Target: DNA-entry nuclease from Bacillales (the sequence may be a single domain of it).

Target sequence: MNKKITYVLLFILLFSILYYNKDPFLAVLRNVNGQPTVTLSVPSERFPETAAHIKSAIRHGEPDICTIDRKGAEENRKHSLKGVPTKKGFDRDEFPMAMCAEGGQGADIEYISPSDNRGAGSWIANQLEKYKDGTKVKIVVE

Starting binder, 82 residues: MNEELREFLEEYKAKHPERAYLYSNPEGLEVLERLALKPEPEDGPSPLSGGYTAEEQRALFQYFPVEDFFDFLRRFQERRAR

Backbone model:
């Protein structure tokens, strides 16, 4: 009787340990593999200039993974746009984006229309709003 | 209102009568003029939206659907570029 009770208590303990540790363990596995957990498809028909810039930047060697880092975005934009003047009638589009840890100094910069840039930026921010910082997002153009 | 924007707005409302009601609120038109004509700042860009701060977006989308505003802005800029 006491051996059976001991085995039942050990099983309950083991199951509880596995159950209460599953969520942080799964999160670590995703981060260790470095794989994106989200894909963001930027619609080229809606934002043709942003989409063309993304394709060009990736072709020129920029990463197509965005590790969300909203707290770093202001500093990244400062570094990416340093020495790149404003141009009347245009916005300076960045890829990787300033909100990505991969952004900042060395980002690909293009002058595009303000409507395309600001529309795409607002759309992307809304798509990614539900994801925490540290989330890895694969950027594709469709 | 800026004269170029006013002329375009009259044309836009005539071509899109089903949306004309969106452009009759004076408070909304003030926000529209300010943000449709906003240049990209040299020093303090929005880190998340490529040109508008979160507060500016909230002000715009209080009066205009997202897709409608950016369609309006695109057409306005196309007219300006001629």
């Amino acid at each position: 009787m006491n051996k059976k009770i001991t085995y039942v208590l050990l099983f309950i303990l083991l199951f509880s340990i596995l159950y209460y540790n599953k969520d942080p363990f799964l999160a670590v596995l995703r981060n260790v593999n470095g794989q994106p957990t989200v894909t963001l498809s930027v619609p080229s028909e809606r934002f043709p200039e942003t989409a063309a810039h993304i394709k060009s930047a990736i072709r020129h060697g920029e990463p197509d993974i965005c590790t969300i880092d909203r707290k770093g975005a202001e500093e990244n934009r400062k570094h990416s746009l340093k020495g790149v003047p404003t141009k009347k009638g245009f916005d300076r589009d960045e890829f990787p984006m300033a909100m990505c840890a991969e952004g900042g100094q060395g980002a690909d910069i293009e002058y595009i229309s303000p409507s395309d840039n600001r529309g795409a930026g607002s759309w992307i921010a809304n798509q990614l709003e539900k994801y925490k910082d540290g989330t890895k997002v694969k950027i594709v153009v469709e | 209102m800026n004269e170029e924007l006013r002329e375009f707005l009259e044309e836009y409302k005539a071509k899109h009568p089903e949306r004309a009601y969106l452009y009759s609120n004076p408070e909304g038109l003030e926000v529209l003029e300010r943000l449709a004509l906003k240049p990209e700042p040299e020093d303090g860009p929005s880190p998340l939206s490529g040109g508008y701060t979160a507060e500016e977006q909230r002000a715009l989308f209080q009066y205009f659907p997202v897709e409608d505003f950016f369609d309006f802005l695109r057409r306005f800029q196309e007219r300006r570029a001629r």

Both the structures and the verdicts on binding below were computed, not measured in a laboratory.

### Trial 1: positions 46 and 49

The first mutant carried S to A at position 46 and S to N at position 49, both in a binder loop. Its predicted binding was improved over the starting design, so it became the parent. S46 had only grazed the target's R77, a helix residue, whereas A46 packed against it. S49 had made slight contact with the target's N117, G121 and S122; N49 settled against G121. Elsewhere, the backbone of the binder's P41 gained a hydrogen bond to R77, and Q57 packed on S122. Losing a small polar group at position 46 may have suited packing on the long side chain of R77, but the two mutations were made together and their shares cannot be separated.

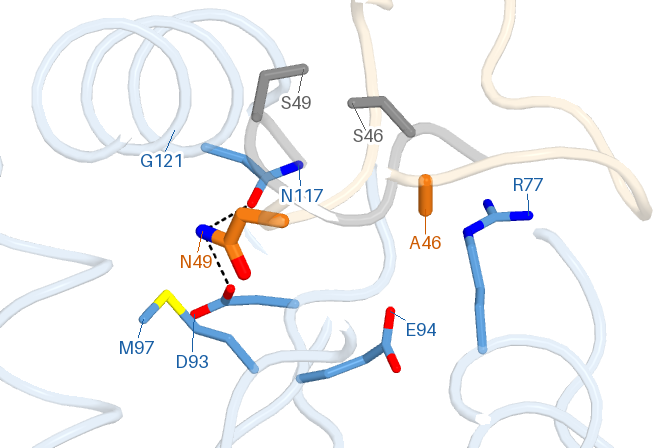
Close-up of S to N at position 49 and S to A at position 46, with the old side chains gray, the new ones orange and the target's residues, including R77, N117 and G121, blue. The close-ups each come from a single predicted structure, whose polar contacts are dashed; a bond that most other predictions lack is treated as absent in the text.

### Trial 2: positions 40 and 73

The next mutant combined E to P at position 40, in a loop, with L to H at position 73, in the binder's last helix. It was predicted to bind far more weakly, and the parent was kept. In the parent, E40 formed salt bridges with the target's R77 and R92, packed on D91 and R92, and made a side-chain hydrogen bond to the backbone of R92. It did this despite sitting close to D91, which has the same charge. L73 packed on the target's S115. The mutant had no dependable predicted placement, so its new contacts cannot be described. Proline has no charge with which to replace the salt bridges, which probably contributed; the effect of histidine remains unresolved.

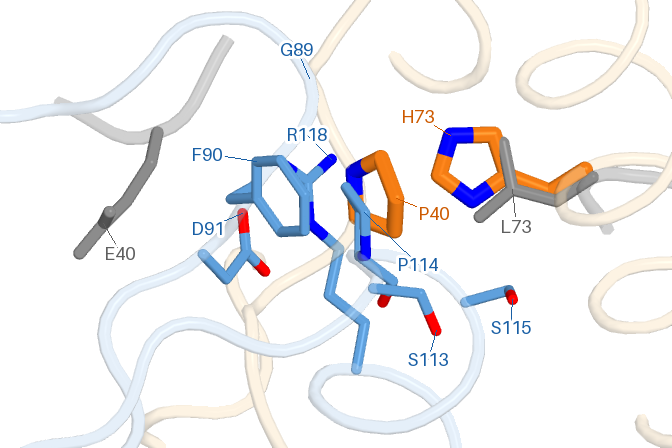
Close-up of E to P at position 40 and L to H at position 73, with target residues including D91, S115 and R118.

### Trial 3: positions 40 and 57

Here E to D at position 40 was joined by Q to L at position 57, in the binder's fourth helix. Predicted binding was again greatly reduced, and the parent stayed in place. E40 had the contacts just described, while Q57 packed on the target's S122 and hydrogen-bonded to it. Aspartate keeps the negative charge but is one carbon shorter, so it may have reached the two arginines less well. Leucine cannot hydrogen-bond through its side chain, so the link to S122 would also be lost. Either change could have done the damage, and the model offered no reliable pose to decide between them.

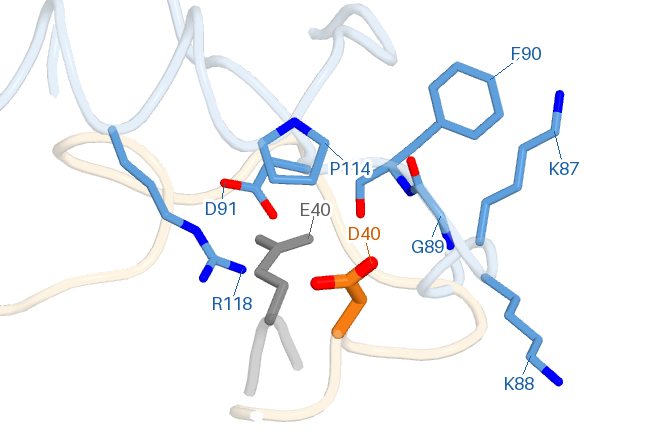
Close-up of E to D at position 40, with target residues including F90, D91 and R118.

### Trial 4: positions 42 and 70

This mutant had E to P at position 42, in a loop, and F to L at position 70, in the last helix. Its predicted affinity fell, though less drastically than in the two previous mutants, and the parent was retained. E42 had packed on the target's T86. F70 had covered a larger patch made of R118, G119 and S122. Leucine is smaller than phenylalanine and not aromatic, so it may have covered that patch less fully. With no trustworthy arrangement for the mutant, this is only a suggestion, and the proline may have been responsible instead.

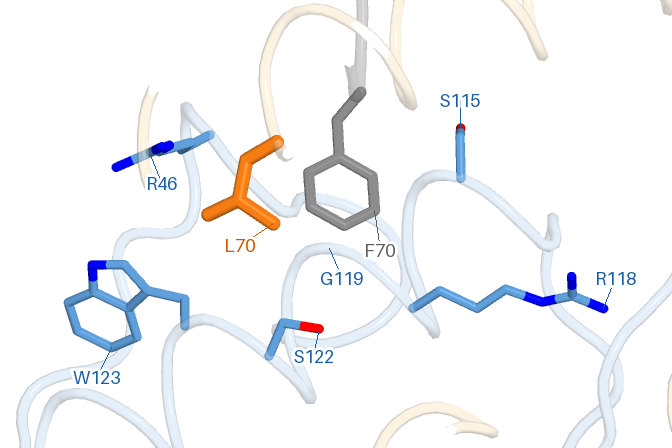
Close-up of F to L at position 70, with target residues including S115, R118, G119 and S122.

### Trial 5: positions 57, 61 and 70

Three mutations came together: Q to R at position 57, F to L at position 61 and F to M at position 70. The mutant was predicted to bind more tightly, and it became the parent. R57 gave up the hydrogen bond to S122 but still packed there, reached A125 and formed a salt bridge with the target's E129. The binder's own R58 gained a salt bridge to the same glutamate. L61 packed on N126, where F61 had only brushed S122. M70 left R118 and S122 but kept G119 and added F47 and S115, while the neighboring V66 packed on F47 and G119.

There were losses too: P41's backbone hydrogen bond to R77, and L48's packing on M99 and A125. The new positive charge facing E129 is a likely contributor to the gain, but the three mutations were not tested apart.

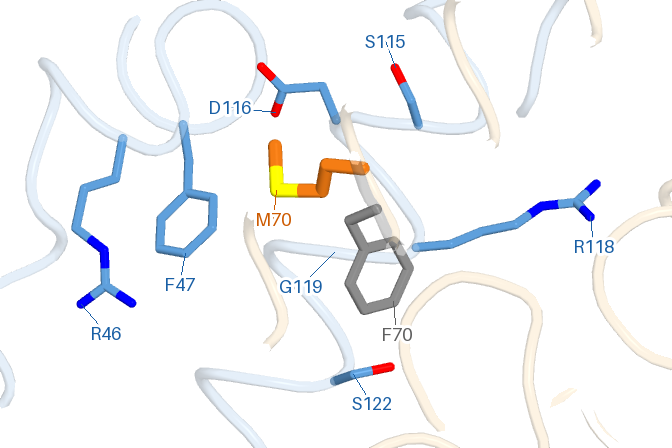
Close-up of F to M at position 70, with target residues including F47, S115, R118 and G119.

### Trial 6: positions 57 and 58

In this mutant, R to W at position 57 was paired with R to Y at position 58, one residue along the same helix. Predicted binding was greatly reduced, and the parent was kept. R57 and R58 had both formed salt bridges with the target's E129, and R57 had also packed on S122 and A125. Tryptophan and tyrosine are large and aromatic, but neither carries a positive charge. Losing both charge partners of E129 at once is the simplest explanation, although the mutant's own contacts could not be placed with confidence.

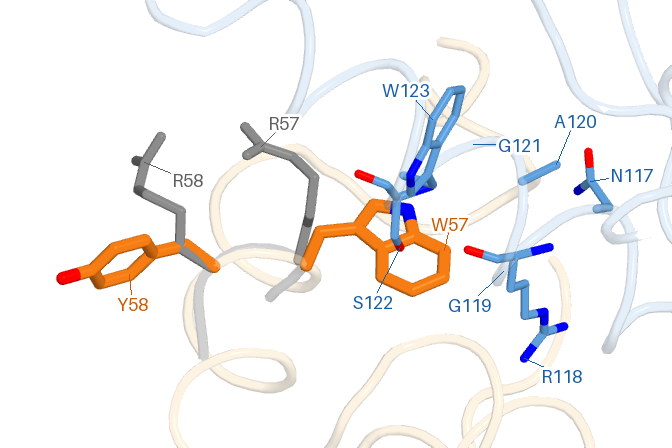
Close-up of R to W at position 57 and R to Y at position 58, with target residues including R118, G121 and S122.

### Trial 7: positions 42 and 49

The mutations were E to I at position 42 and N to S at position 49, the second restoring the residue of the starting design. Predicted affinity rose, and this mutant became the parent. I42 packed on the target's T86, just as E42 had. S49 packed on M97 and G121, where N49 had by then kept only slight contact with G121. L48 recovered its packing on M99, and P41's backbone hydrogen bond moved from R92 to R77.

The smaller serine may have let the loop sit closer to M97 and G121. Serine had earlier given way to asparagine in a mutant that also improved, so position 49 seems to depend on its surroundings rather than on one fixed choice.

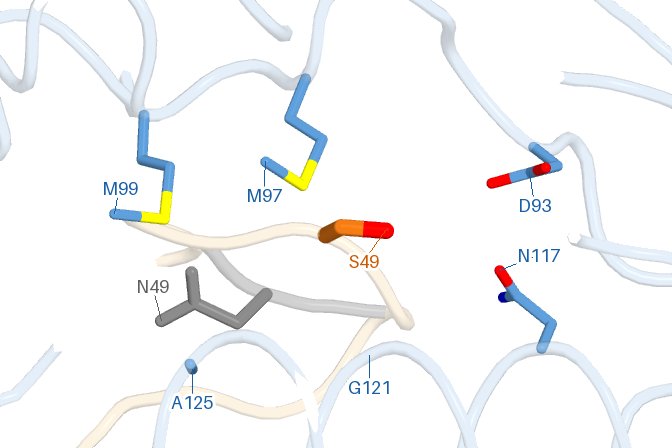
Close-up of N to S at position 49, with target residues including M97, M99, N117 and G121.

### Trial 8: positions 50 and 58

This mutant joined G to R at position 50, in the loop, with R to Y at position 58, in the fourth helix. It was predicted to bind far more weakly than the parent, which remained. G50 had touched the target's N117 and G121 only lightly, while R58 held its salt bridge with E129. Tyrosine cannot replace that charge, and the bulky arginine may have had little room where glycine had been. The two effects cannot be told apart, since no firm pose was predicted.

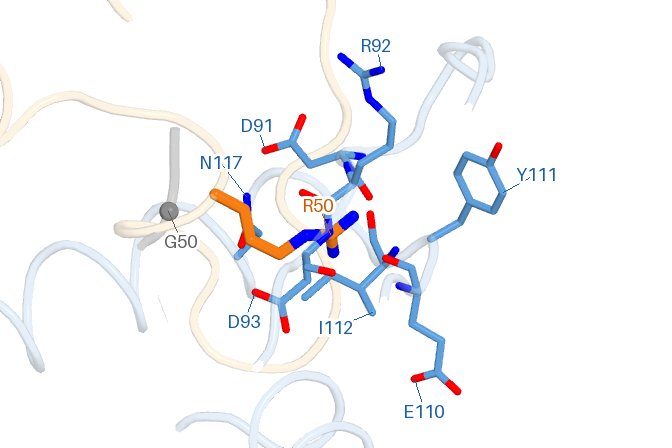
Close-up of G to R at position 50, with target residues including D91, R92, Y111 and N117.

### Trial 9: positions 44 and 67

G to R at position 44, in the loop, was tried with E to V at position 67, in the last helix. Predicted binding dropped sharply, and the parent was unchanged. G44 had been close to the target's E74 without contributing much. E67 had formed a salt bridge with the target's R46, which uncharged valine cannot make. That loss is a reasonable suspect. An arginine near E74 might have seemed favorable on charge alone, but no reliable contact was predicted for it.

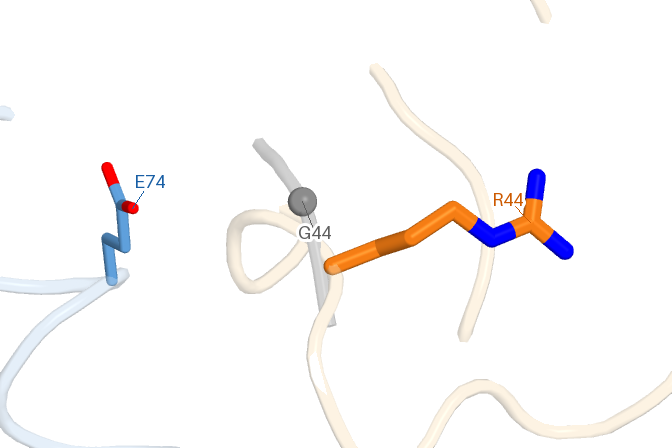
Close-up of G to R at position 44, with the target residue E74.

### Trial 10: positions 35 and 42

The pair was L to Q at position 35, in the third helix, and I to V at position 42. Predicted affinity fell steeply, and the parent was kept. This time the mutant's contacts could be read. Q35 made a hydrogen bond to the target's R118 through its backbone, where L35 had only skimmed that residue. V42 lost the packing on T86 and barely met R92. Y52 no longer packed on R118, nor R57 on N126, and P41's backbone hydrogen bond returned from R77 to R92.

L61 and F69 gained packing on S122 and R118, respectively. Valine is shorter than isoleucine, which may explain the lost contact with T86, but these modest exchanges do not fully account for so large a fall.

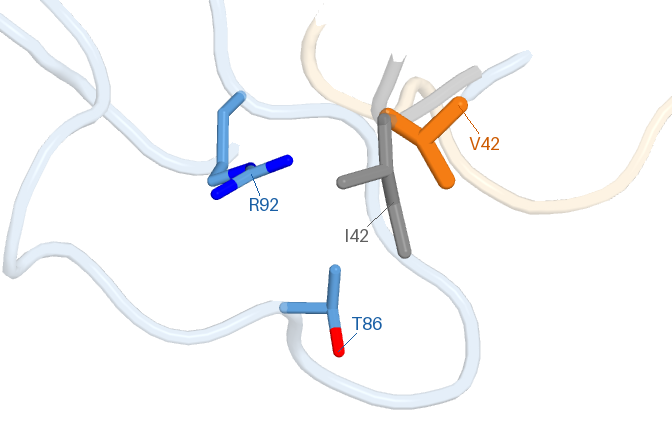
Close-up of I to V at position 42, with target residues T86 and R92.

### Trial 11: positions 46 and 60

A to I at position 46 was combined with L to Y at position 60, in the fourth helix. The mutant was predicted to bind much more weakly, so the parent stayed. A46 had packed on the target's R77, and L60 had made marginal contact with S122. Both replacements are larger, and crowding is possible at either site. Without a dependable pose, the contacts cannot show which mutation mattered.

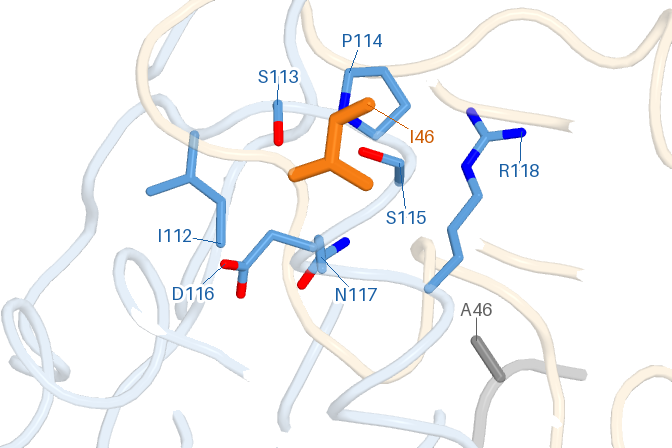
Close-up of A to I at position 46, with target residues including P114, S115, N117 and R118.

### Trial 12: positions 36 and 48

This mutant carried A to V at position 36, in the third helix, and L to E at position 48, in the loop. Predicted binding was improved, and it became the parent. Neither A36 nor V36 had a steady contact with the target. L48 had packed on M99 alone; E48 kept that packing, added R70 and formed a salt bridge with it. The backbones of E48 and M99 also became hydrogen-bonded. The pairing of opposite charges at R70 probably accounts for much of the gain, although V36 could have helped indirectly.

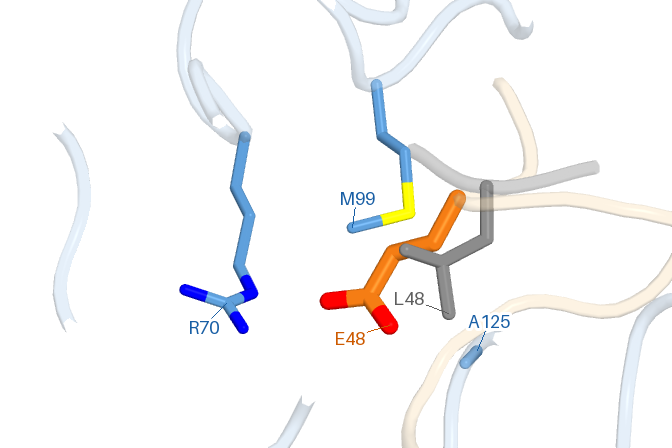
Close-up of L to E at position 48, with target residues R70, M99 and A125.

### Trial 13: positions 60 and 67

L to V at position 60 was tested with E to K at position 67. Predicted binding was greatly reduced, leaving the parent in place. L60 had only a light touch on S122, but E67 held its salt bridge with the target's R46. Lysine reverses the charge and would set positive against positive, a likely source of trouble. The part played by V60 is unknown.

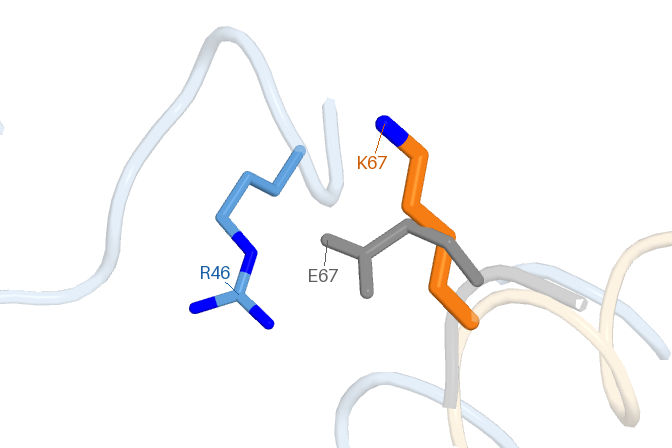
Close-up of E to K at position 67, with the target residue R46.

### Trial 14: positions 67 and 74

The last helix received two mutations, E to A at position 67 and R to N at position 74. The predicted affinity was far lower, and the parent was kept. Alanine has no charge to offer R46, so the salt bridge would be lost, as it would with valine or lysine. R74 had made only a faint contact with the target's S115, which gives little basis for judging its replacement.

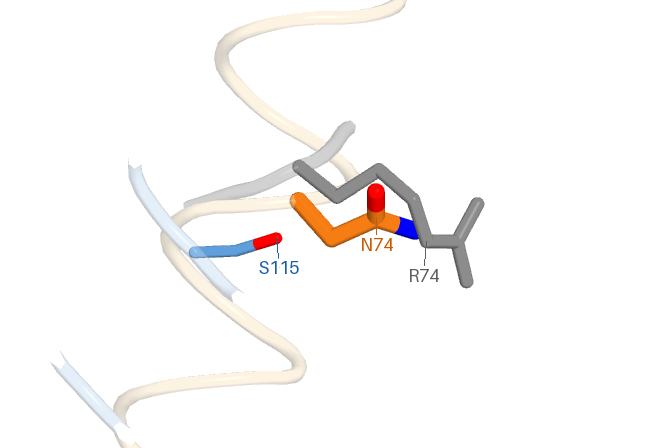
Close-up of R to N at position 74, with the target residue S115.

### Trial 15: positions 48 and 73

This mutant had E to F at position 48 and L to Y at position 73. It was predicted to bind far more weakly, and the parent remained. F48 had no lasting contact with the target, so the salt bridge to R70, the packing on R70 and M99, and the backbone hydrogen bond to M99 all disappeared. Y73, by contrast, kept L73's packing on P114 and S115 and added both packing and a hydrogen bond to R118. M70 lost its contact with S115. The loss of E48's contacts probably outweighed what tyrosine gained.

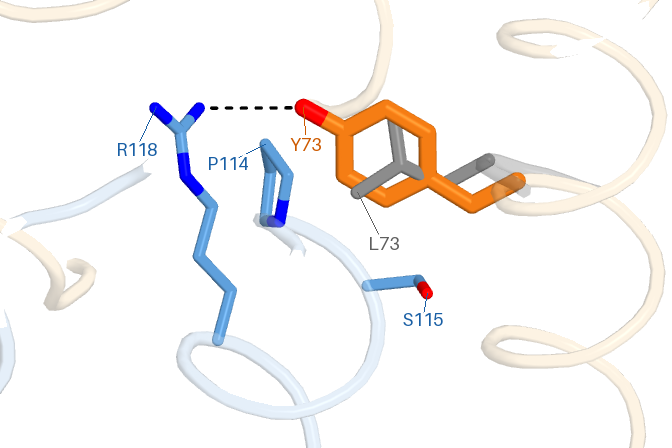
Close-up of L to Y at position 73, with target residues P114, S115 and R118.

### Trial 16: positions 51 and 70

G to L at position 51, in the loop, accompanied M to L at position 70. Predicted binding fell heavily, and the parent was retained. G51 had lain beside the target's N117 with little contact, while M70 packed on F47, S115 and G119. Leucine is shorter than methionine and may not have spanned that patch as well. Bulk at position 51 is an equally possible cause, and no settled pose was available to choose between them.

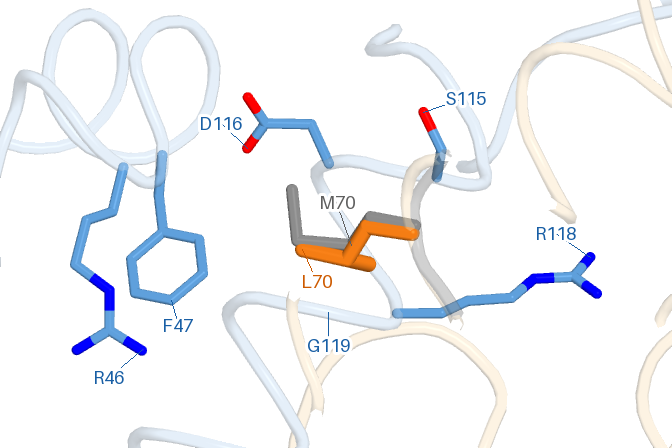
Close-up of M to L at position 70, with target residues including F47, S115 and G119.

### Trial 17: positions 48 and 66

Two side chains were cut back, E to A at position 48 and V to A at position 66, in the last helix. The mutant was predicted to bind much more weakly, and the parent was kept. A48 cannot form the salt bridge that E48 made with R70. V66 had packed on the target's G119, and alanine offers less surface for that. Both losses may have counted.

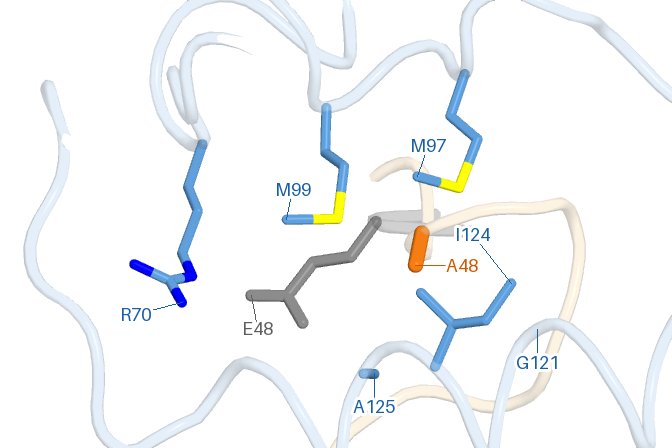
Close-up of E to A at position 48, with target residues including R70, M97, M99 and G121.

### Trial 18: positions 40 and 61

The mutations were E to M at position 40 and L to E at position 61. Predicted binding was greatly reduced, and the parent stood. E40 still bridged R77 and R92 and packed on D91 and R92; methionine is similar in length but uncharged. L61 had packed on N126, and its replacement put a negative charge in the same helix that faces the target's E129. The loss of charge at position 40 is a plausible cause, but the mutant's placement was too uncertain to confirm it.

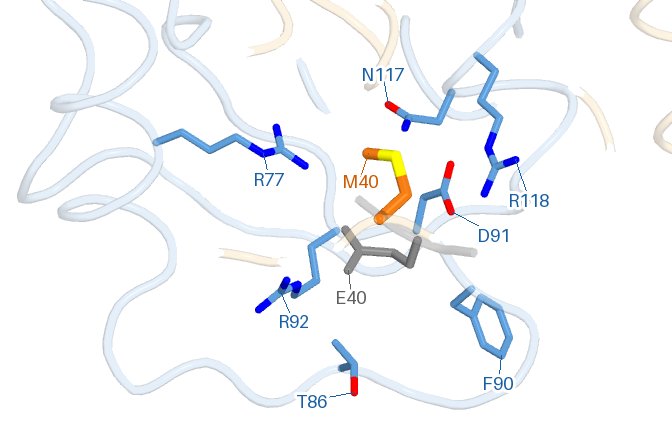
Close-up of E to M at position 40, with target residues including R77, D91, R92 and R118.

### The best design and its lessons

The best design was the mutant from trial 12, with V36 and E48. It was predicted to bind far more tightly than the starting design.

Final binder: MNEELREFLEEYKAKHPERAYLYSNPEGLEVLERLVLKPEPIDGPAPESGGYTAEERRALLQYFPVEDFMDFLRRFQERRAR

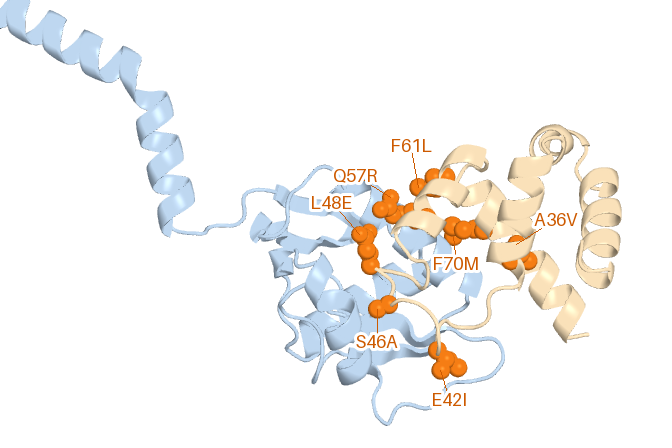
The whole final complex, with the target pale blue, the binder pale orange and the side chains that differ from the start shown as orange spheres.

The predictions favor a binder that matches the target's charges at several separate points. Glutamate at position 40 serves R77 and R92, and proline, aspartate and methionine there all accompanied large losses. Glutamate at position 48 suits R70 beside M99; leucine was workable, but phenylalanine and alanine coincided with steep falls. Glutamate at position 67 answers R46, and every replacement tried fared badly. On the other side, arginines at positions 57 and 58 face E129, and aromatic residues there were not favored. Because these mutations were made in combination, the case for each position is strong in pattern but not proven singly.

Between the charges, the target favors side chains of fitting size. Methionine at position 70 covers F47, S115 and G119, while leucine appeared in weaker mutants both times. Isoleucine at position 42 packs on T86, leucine at position 61 on N126, valine at position 66 on G119, and leucine at position 73 on P114 and S115. Small residues suit the loop: alanine at position 46 against R77 and serine at position 49 against M97 or G121, with asparagine also tolerated at 49 in an earlier setting.

The predictions advise against removing or reversing the paired charges, and suggest caution about adding bulk at positions 44, 46, 50 and 51. They also warn against counting contacts alone: tyrosine at position 73 gained a hydrogen bond to R118, yet its mutant, which had also lost E48, was predicted to bind far more weakly.